The surface covered by this nanobody combined an acidic stretch of helix, a hydrophobic patch formed largely by strands, and a run of basic side chains. It belonged to a DUF3990 domain-containing protein from an uncultured Fibrobacter species, possibly a single domain of it.

Target sequence: MGERSLILYHGTDSKILTPDLTKCNAYRDFGRAFYLSYNKGLARNWAEKKNRTQAKVNGYGLVLNNVEDGCLKIKRFKADEKWAKFVYENRTKEGYVRPDYDIVIGPIADNTLQDWFNKLDEEGLSFSAIAPKIRYEKFKDNQFAFCSSRAIKLLKWVACQ

Starting nanobody: QVQLQESGGGLVQAGDSLRLSCTTSGSISSLYVMGWFRQAPGEEREFGASIYRSGYTVYADSVKGRFTISRDNAKNTVYLQMNSLKAEDTAVYYCAADDFDFVSPRSEYDYWGQGTQVTVSS

The predicted pose of the binder on its target:
């Protein structure tokens, strides 16, 4: 294969040919971004949580050479204290300005994360202590947050199911 | 943990060639990418060249045509052949690697060597 490519999935309630960052929620794990996954099942889970009867999974092709050869600023997190702190800042700190990343990749935070953030604030827990607690255990796949217009331009819609 | 060890740095004259080597503590084939970054005094670290597991190579514009990255999987070693060296190539050269399968020249690689000094006198 002369060009390596992959498909990333986004689950929602509609067909999205051209993602629009202005319609994305600001208070997500990695901030305002278009969120994708390698795992179609995860994307369907996201779609069903949004609207079970209208759930759709959009697929987007991505040529890896465009990532590997490009000038995109890509931040990857492991499930550790730096990740937990970044999620905390994006989800809870009004006025927080995310570093100028084009793509952020890392673990998905569990829906119980707010309870752990409250305990961190009130009881002085460290981010290293809460990181294993807030990781979403059902799907350990990374999520891919496409944070900039130039990153989104690399996505080519291929299908909706 | 991946350990990276650079070698081959030194003092050379402008126009000379120099070959840097970087050995890994584990199998090189387990790494998605290996590359070279450099940092001149008072400057930010900058990308030089990288080689992906697929064999795909990427070069910074400042070194394209003069530098060649290659690897020897049997020796767990990556090389940087630097030809037509200029005074502006003077820097500490760092070997770096990442085992994550989605990176670019501007990614923060996970593993770094200690660096080797290259000094090019005019």
């Amino acid at each position: 294969m002369g060009e390596r490519s992959l498909i990333l999935y986004h689950g929602t309630d509609s067909k999205i040919l051209t993602p629009d960052l202005t319609k994305c929620n600001a208070y997500r794990d990695f901030g305002r971004a278009f969120y994708l996954s390698y795992n179609k099942g995860l994307a369907r889970n996201w779609a069903e949580k949004k609207n079970r009867t209208q759930a759709k999974v959009n697929g987007y092709g991505l040529v890896l050479n465009n990532v590997e050869d490009g000038c995109l600023k890509i931040k990857r997190f492991k499930a550790d204290e730096k990740w937990a702190k970044f999620v905390y800042e994006n989800r809870t700190k009004e006025g927080y300005v995310r570093p100028d990343y084009d793509i952020v990749i890392g673990p998905i935070a569990d829906n119980t994360l707010q309870d752990w953030f409250n305990k961190l604030d009130e009881e002085g827990l460290s981010f290293s202590a809460i990181a294993p607690k807030i990781r979403y255990e059902k799907f350990k796949d990374n999520q891919f947050a496409f944070c900039s217009s130039r990153a989104i331009k690399l996505l080519k819609w291929v299908a909706c199911q | 943990q991946v350990q990276l060890q650079e070698s081959g740095g030194g003092l050379v004259q402008a126009g000379d060639s120099l070959r840097l080597s970087c050995t890994t503590s584990g199998s090189i084939s387990s790494l998605y990418v290996m590359g070279w970054f450099r940092q001149a005094p008072g400057e930010e670290r900058e990308f030089g060249a990288s080689i992906y597991r697929s064999g795909y190579t990427v070069y910074a514009d400042s070194v394209k045509g003069r530098f060649t990255i290659s690897r020897d999987n049997a020796k767990n070693t990556v090389y940087l052949q630097m030809n037509s060296l200029k005074a502006e190539d003077t820097a500490v050269y760092y070997c770096a690697a990442d085992d994550f399968d989605f990176v670019s020249p501007r990614s923060e690689y996970d593993y770094w060597g200690q660096g080797t000094q290259v000094t090019v006198s005019s």

Residues were numbered sequentially along each chain, without an antibody numbering scheme. Nothing was measured in a lab: every structure and every effect came from a prediction. Each round was compared with the template, meaning the best design up to that point.

## Round 1: R106G

R106G, in the binder's CDR3, was disfavored by the calculation. The arginine had hydrogen-bonded to the backbone of target C71 and lain against C71, L72 and K73. Glycine only grazed that region, and binder D110 also lost its salt bridge to target K78. Those contacts apparently outweighed any relief from removing a positive charge near target R150.

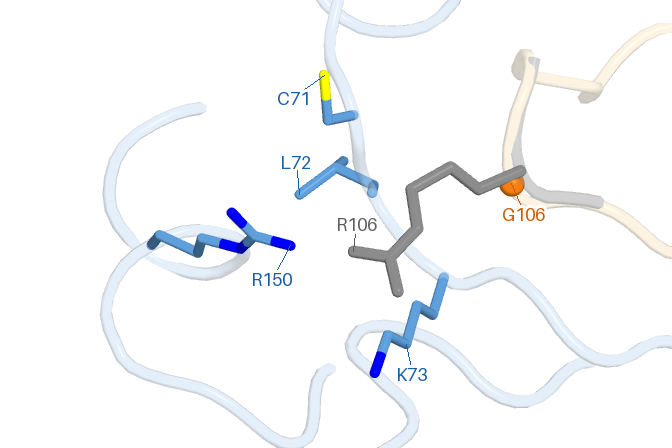
R106G beside target C71, L72, K73 and R150, with the old side chain gray, the new one orange and target residues blue. These views use one predicted model apiece and draw its polar contacts as dashes; the discussion ignores those that don't recur across predictions.

## Round 2: Y32I and P105S

Pairing Y32I in CDR1 with P105S in CDR3 made the modelled interaction much weaker. The tyrosine had hydrogen-bonded to target E68, which an isoleucine side chain cannot do, while the proline had only brushed V67, E68 and G70. No reliable pose emerged, and neither change could be singled out.

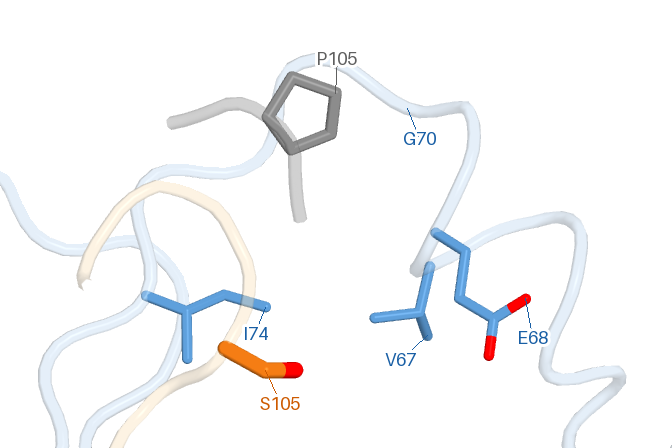
P105S overlaid on the template's pose, near target V67, E68, G70 and I74.

## Round 3: Y56E and P105F

Y56E in CDR2, together with P105F, was predicted to impair binding severely. Y56 had rested on target N65, E68 and D69. The variant's placement was uncertain, but glutamate could have been repelled by those acids, or phenylalanine could have disturbed a loop shaped by proline.

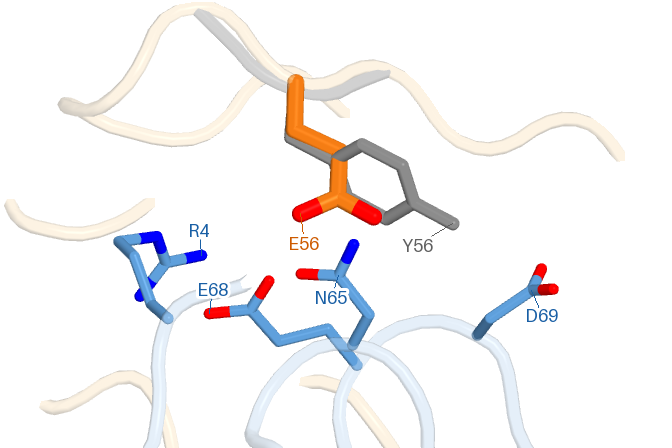
Y56E overlaid on the template's pose, near target R4, N65, E68 and D69.

## Round 4: Y52F and D99G

The calculation strongly disfavored Y52F in CDR2 combined with D99G in CDR3. Y52 had leaned on target E68 and hydrogen-bonded to its backbone, whereas D99 had hardly reached R76. With no dependable pose, a missing hydroxyl and a looser loop both remained possible causes.

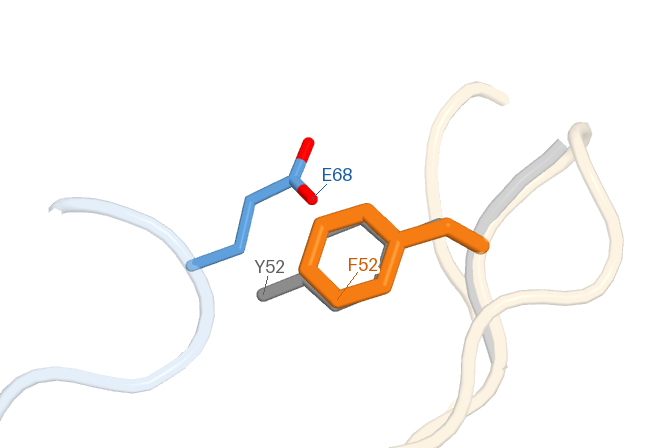
Y52F overlaid on the template's pose, beside target E68.

## Round 5: F100L

With F100L alone, in CDR3, the modelled interaction became far weaker. The ring had sat against target R76 and I105, and the leucine variant could not be placed with confidence. A flat aromatic face probably suited this spot between an arginine and a hydrophobic side chain better than a branched one.

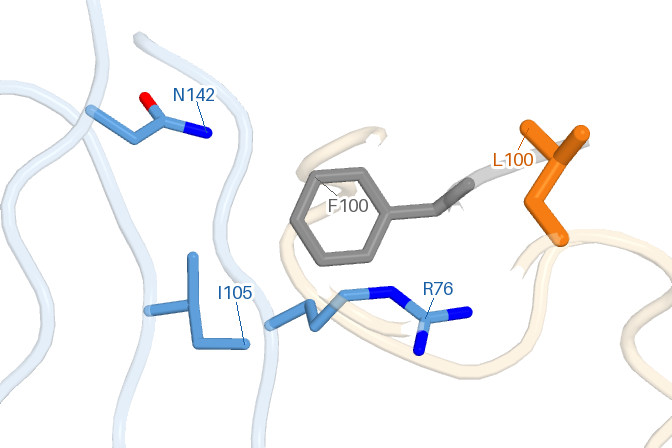
F100L with target R76, I105 and N142.

## Round 6: Y56F

Y56F left predicted binding essentially unchanged, and the template was retained. Phenylalanine covered target N65, E68 and D69 just as tyrosine had, suggesting that the hydroxyl contributed little here.

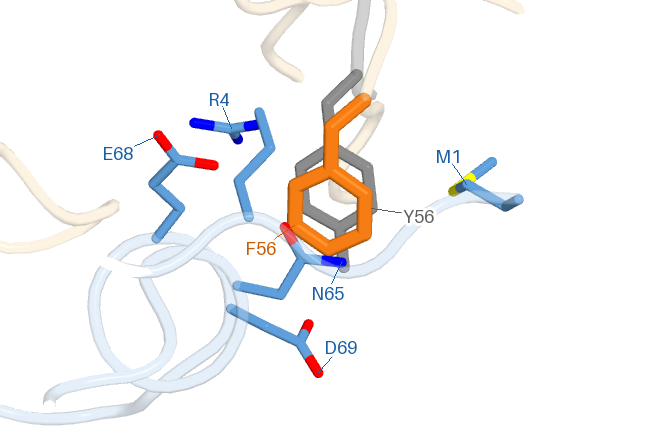
Y56F with target R4, N65, E68 and D69.

## Round 7: S104P and S107D

The CDR3 changes S104P and S107D were heavily disfavored by the calculation, which found no convincing pose. S104 had hydrogen-bonded to the backbone of target L72, and S107 had skimmed I74. Proline cannot donate a hydrogen bond, and aspartate brought charge toward a hydrophobic residue, so either could have been responsible.

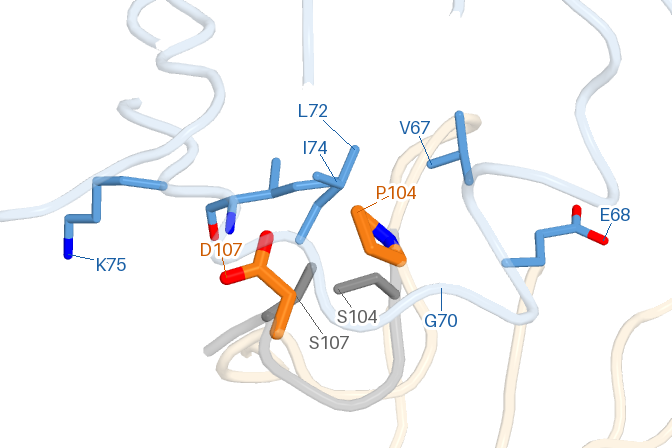
S104P and S107D overlaid on the template's pose, near target V67, L72, I74 and K75.

## Round 8: Y56N and S107N

A large loss of binding was predicted for Y56N with S107N. The pose was unresolved, but the shorter asparagine may have covered target N65, E68 and D69 less well than the ring had. The other asparagine, replacing a serine at the edge of target I74, could also have contributed.

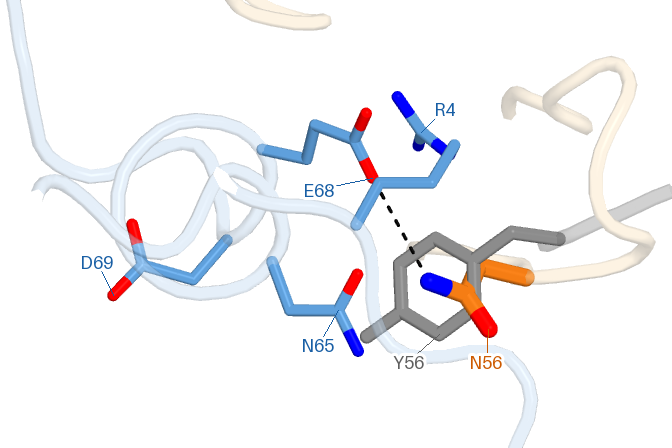
Y56N with target R4, N65, E68 and D69.

## Round 9: Y52F and S104T

When Y52F was paired with S104T, the modelled interaction weakened sharply, leaving no trustworthy pose. Both original residues had hydrogen-bonded to the target backbone, at E68 and L72 respectively. Phenylalanine lacked the hydroxyl, and threonine's extra methyl may have crowded its site, but their effects could not be separated.

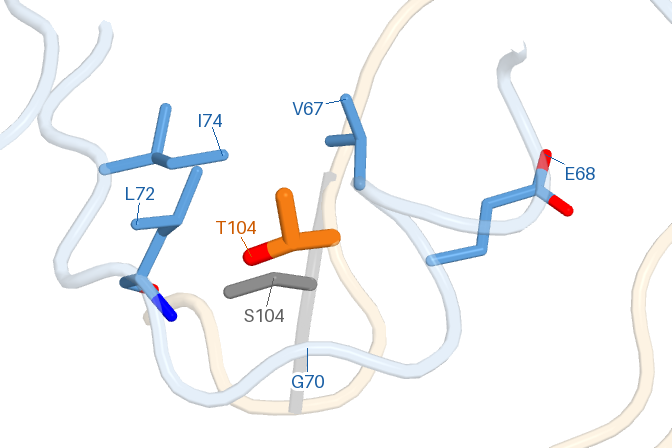
S104T overlaid on the template's pose, near target V67, E68, L72 and I74.

## Round 10: Y52D

On its own, Y52D was predicted to impair binding greatly. No credible pose replaced the tyrosine's packing and backbone hydrogen bond at target E68. Removing the ring and facing one carboxylate toward another was a plausible explanation.

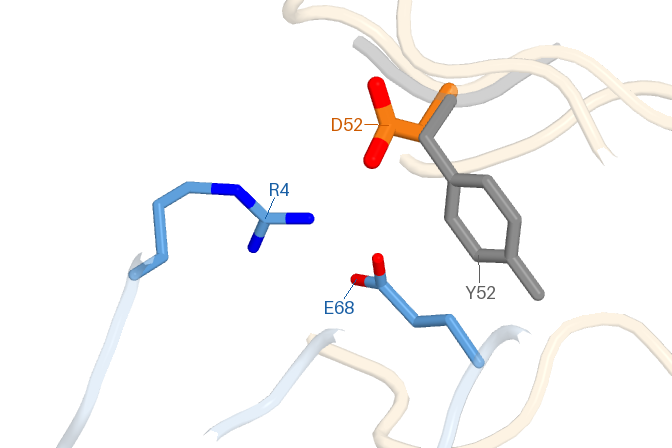
Y52D overlaid on the template's pose, near target R4 and E68.

## Round 11: Y32D

Y32D was strongly disfavored by the calculation, and its position on the target was left in doubt. Tyrosine had offered a hydrogen bond to target E68. Aspartate, shorter and negatively charged, was unlikely to supply that bond and may have repelled the glutamate.

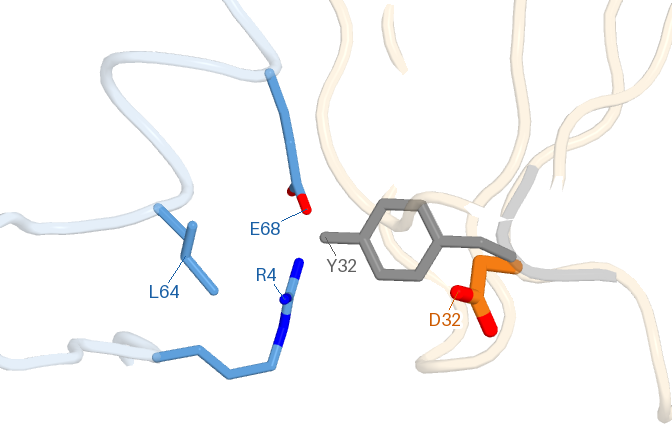
Y32D overlaid on the template's pose, near target R4, L64 and E68.

## Round 12: V58R and F102M

V58R in CDR2 and F102M in CDR3 together made the modelled interaction much weaker. V58 had touched target D69, while F102 had nestled among L62, L64, V67, I74, I103, I105 and F144. Arginine near an acid and methionine in a hydrophobic patch were chemically reasonable, and without a reliable pose the result went unexplained.

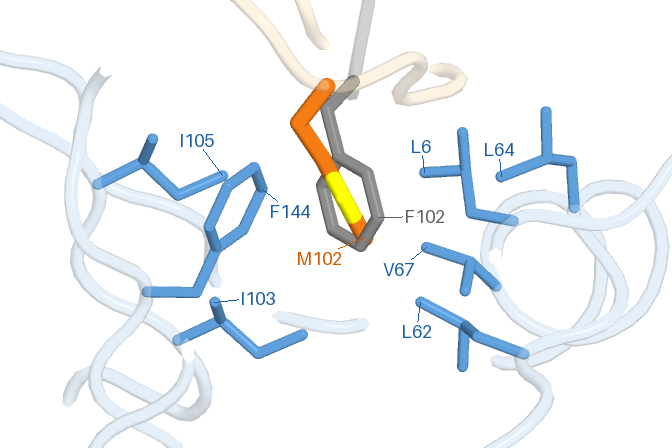
F102M among target L6, L62, V67, I105 and F144.

## Round 13: F102L and D110E

F102L and D110E, both in CDR3, were predicted to improve binding and entered the template. Leucine kept target L62, V67, I105 and F144, gave up L64, I74 and I103, and reached L6. The longer glutamate preserved the salt bridges to R76 and K78.

Binder F100 also gained contact with target F144, and binder S104 with V67. The loop may have settled more snugly, although neither change could claim the gain alone.

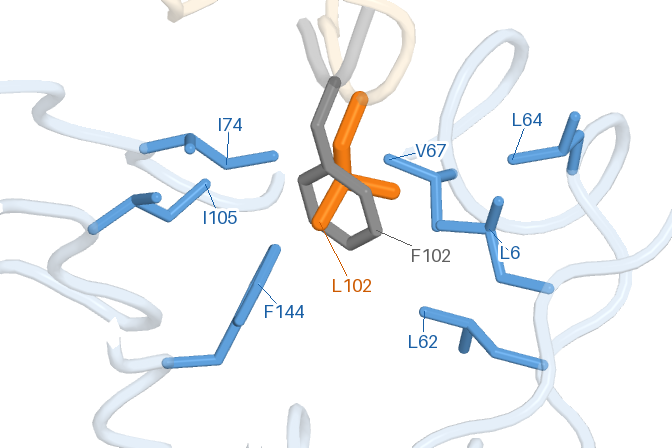
F102L among target L6, L62, V67, I105 and F144.

## Round 14: Y56K

Y56K was favored by the calculation and carried forward. In this template, tyrosine had lain against target E68 and D69 and hydrogen-bonded to D69. Lysine formed salt bridges with those acids and a hydrogen bond to N65. Complementing the helix's negative charge apparently more than repaid the loss of the ring and the proximity of positively charged target R4.

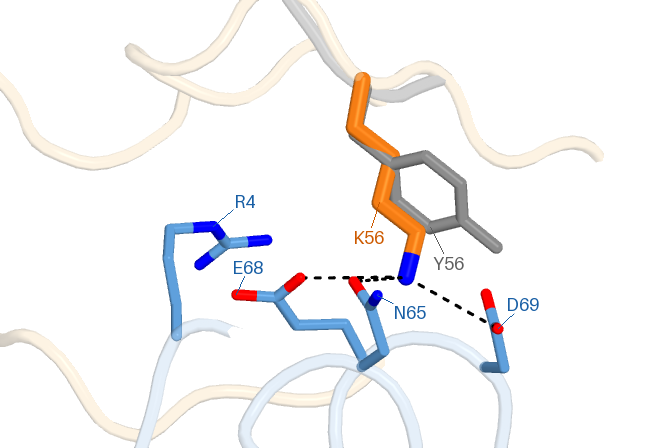
Y56K with target R4, N65, E68 and D69.

## Round 15: S54D and S107T

With S54D in CDR2 and S107T in CDR3, the modelled interaction got stronger, and both were kept. Aspartate turned a simple contact with target R4 into a salt bridge. Threonine, with its added methyl, sat against target I74, which serine had scarcely met, and binder S104 gained contact with I74 too. Charge pairing, closer packing or both could have accounted for the gain.

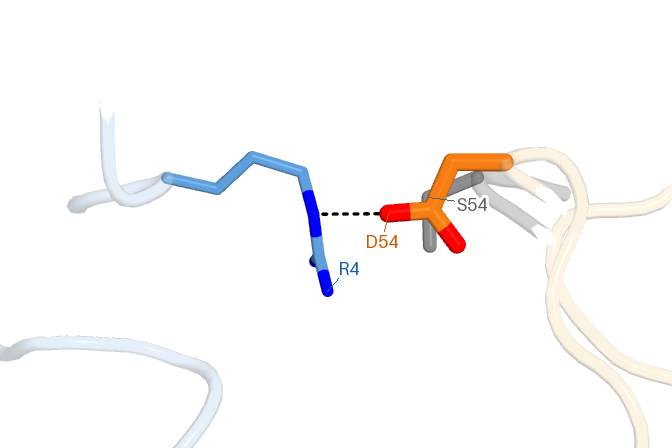
S54D beside target R4.

## Round 16: S104N and R106M

The pair S104N and R106M was predicted to impair binding, so the template stood. Asparagine retained the hydrogen bond to the backbone of target L72 but traded contact with V67 and I74 for E68. Methionine escaped the like charges of target K73 and R150 and still touched C71, but lost the backbone hydrogen bond there and the packing against K73.

Binder L102 also lost target L6 and L62, and binder T107 lost I74, suggesting that the pair had unsettled the wider loop.

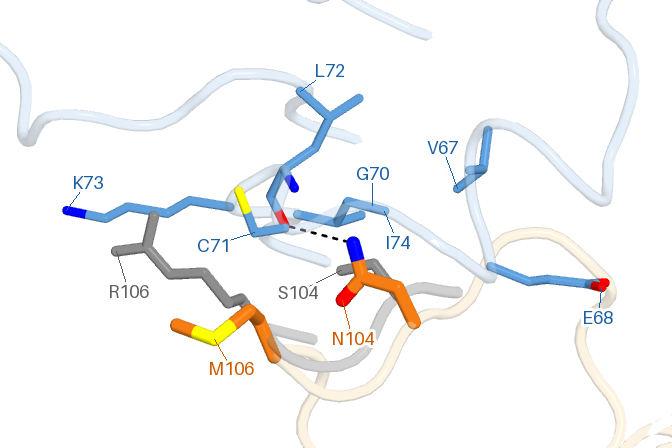
S104N and R106M with target V67, E68, C71, L72, K73 and I74.

## Round 17: S104L

S104L made the modelled interaction far weaker, with no well-defined pose. Serine had fitted against target V67 and I74 while hydrogen-bonding to the backbone of L72. Despite those hydrophobic neighbors, leucine was probably too bulky, and it had no hydroxyl to offer.

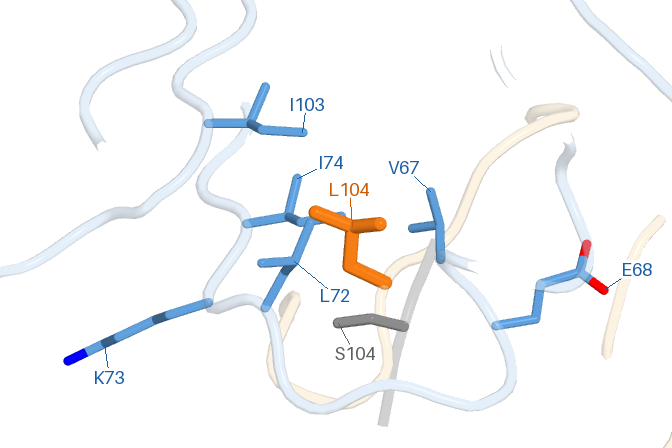
S104L overlaid on the template's pose, near target V67, L72, K73 and I74.

## What the target wanted

The best design came from round 15 and carried S54D, Y56K, F102L, S107T and D110E. Its interface was modelled with confidence, and its predicted binding was far better than the starting nanobody's.

Final nanobody: QVQLQESGGGLVQAGDSLRLSCTTSGSISSLYVMGWFRQAPGEEREFGASIYRDGKTVYADSVKGRFTISRDNAKNTVYLQMNSLKAEDTAVYYCAADDFDLVSPRTEYEYWGQGTQVTVSS

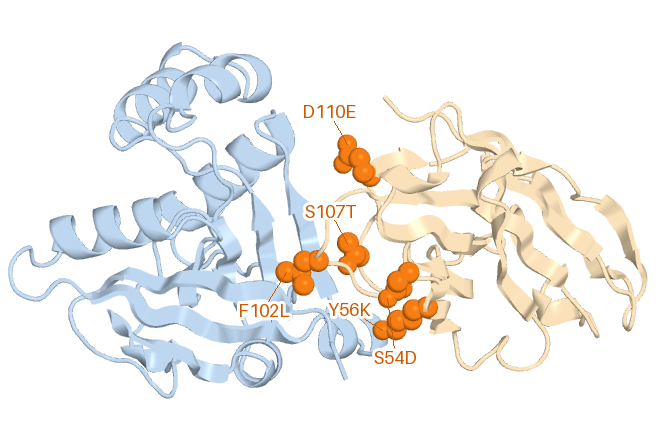
The final complex, with the target pale blue, the binder pale orange and side chains that differ from the start as orange spheres.

On the hydrophobic patch, the predictions favored an aromatic ring at binder position 100, against target R76, I105 and F144, with leucine at 102 and threonine at 107, though these last two arrived with partner changes. Small, polar S104 and long R106 held the target backbone at L72 and C71.

Around the patch, the calculations favored complementary charges: binder K56 faced target E68 and D69, while binder D54 met R4. Binder D98, E108 and E110 paired with the basic run of K75, R76 and K78. Binder tyrosines 32 and 52 remained against target E68.

The clearest things to avoid, according to the predictions, were aspartate at binder position 32 or 52, leucine at 100 or 104, and stripping R106 down to glycine.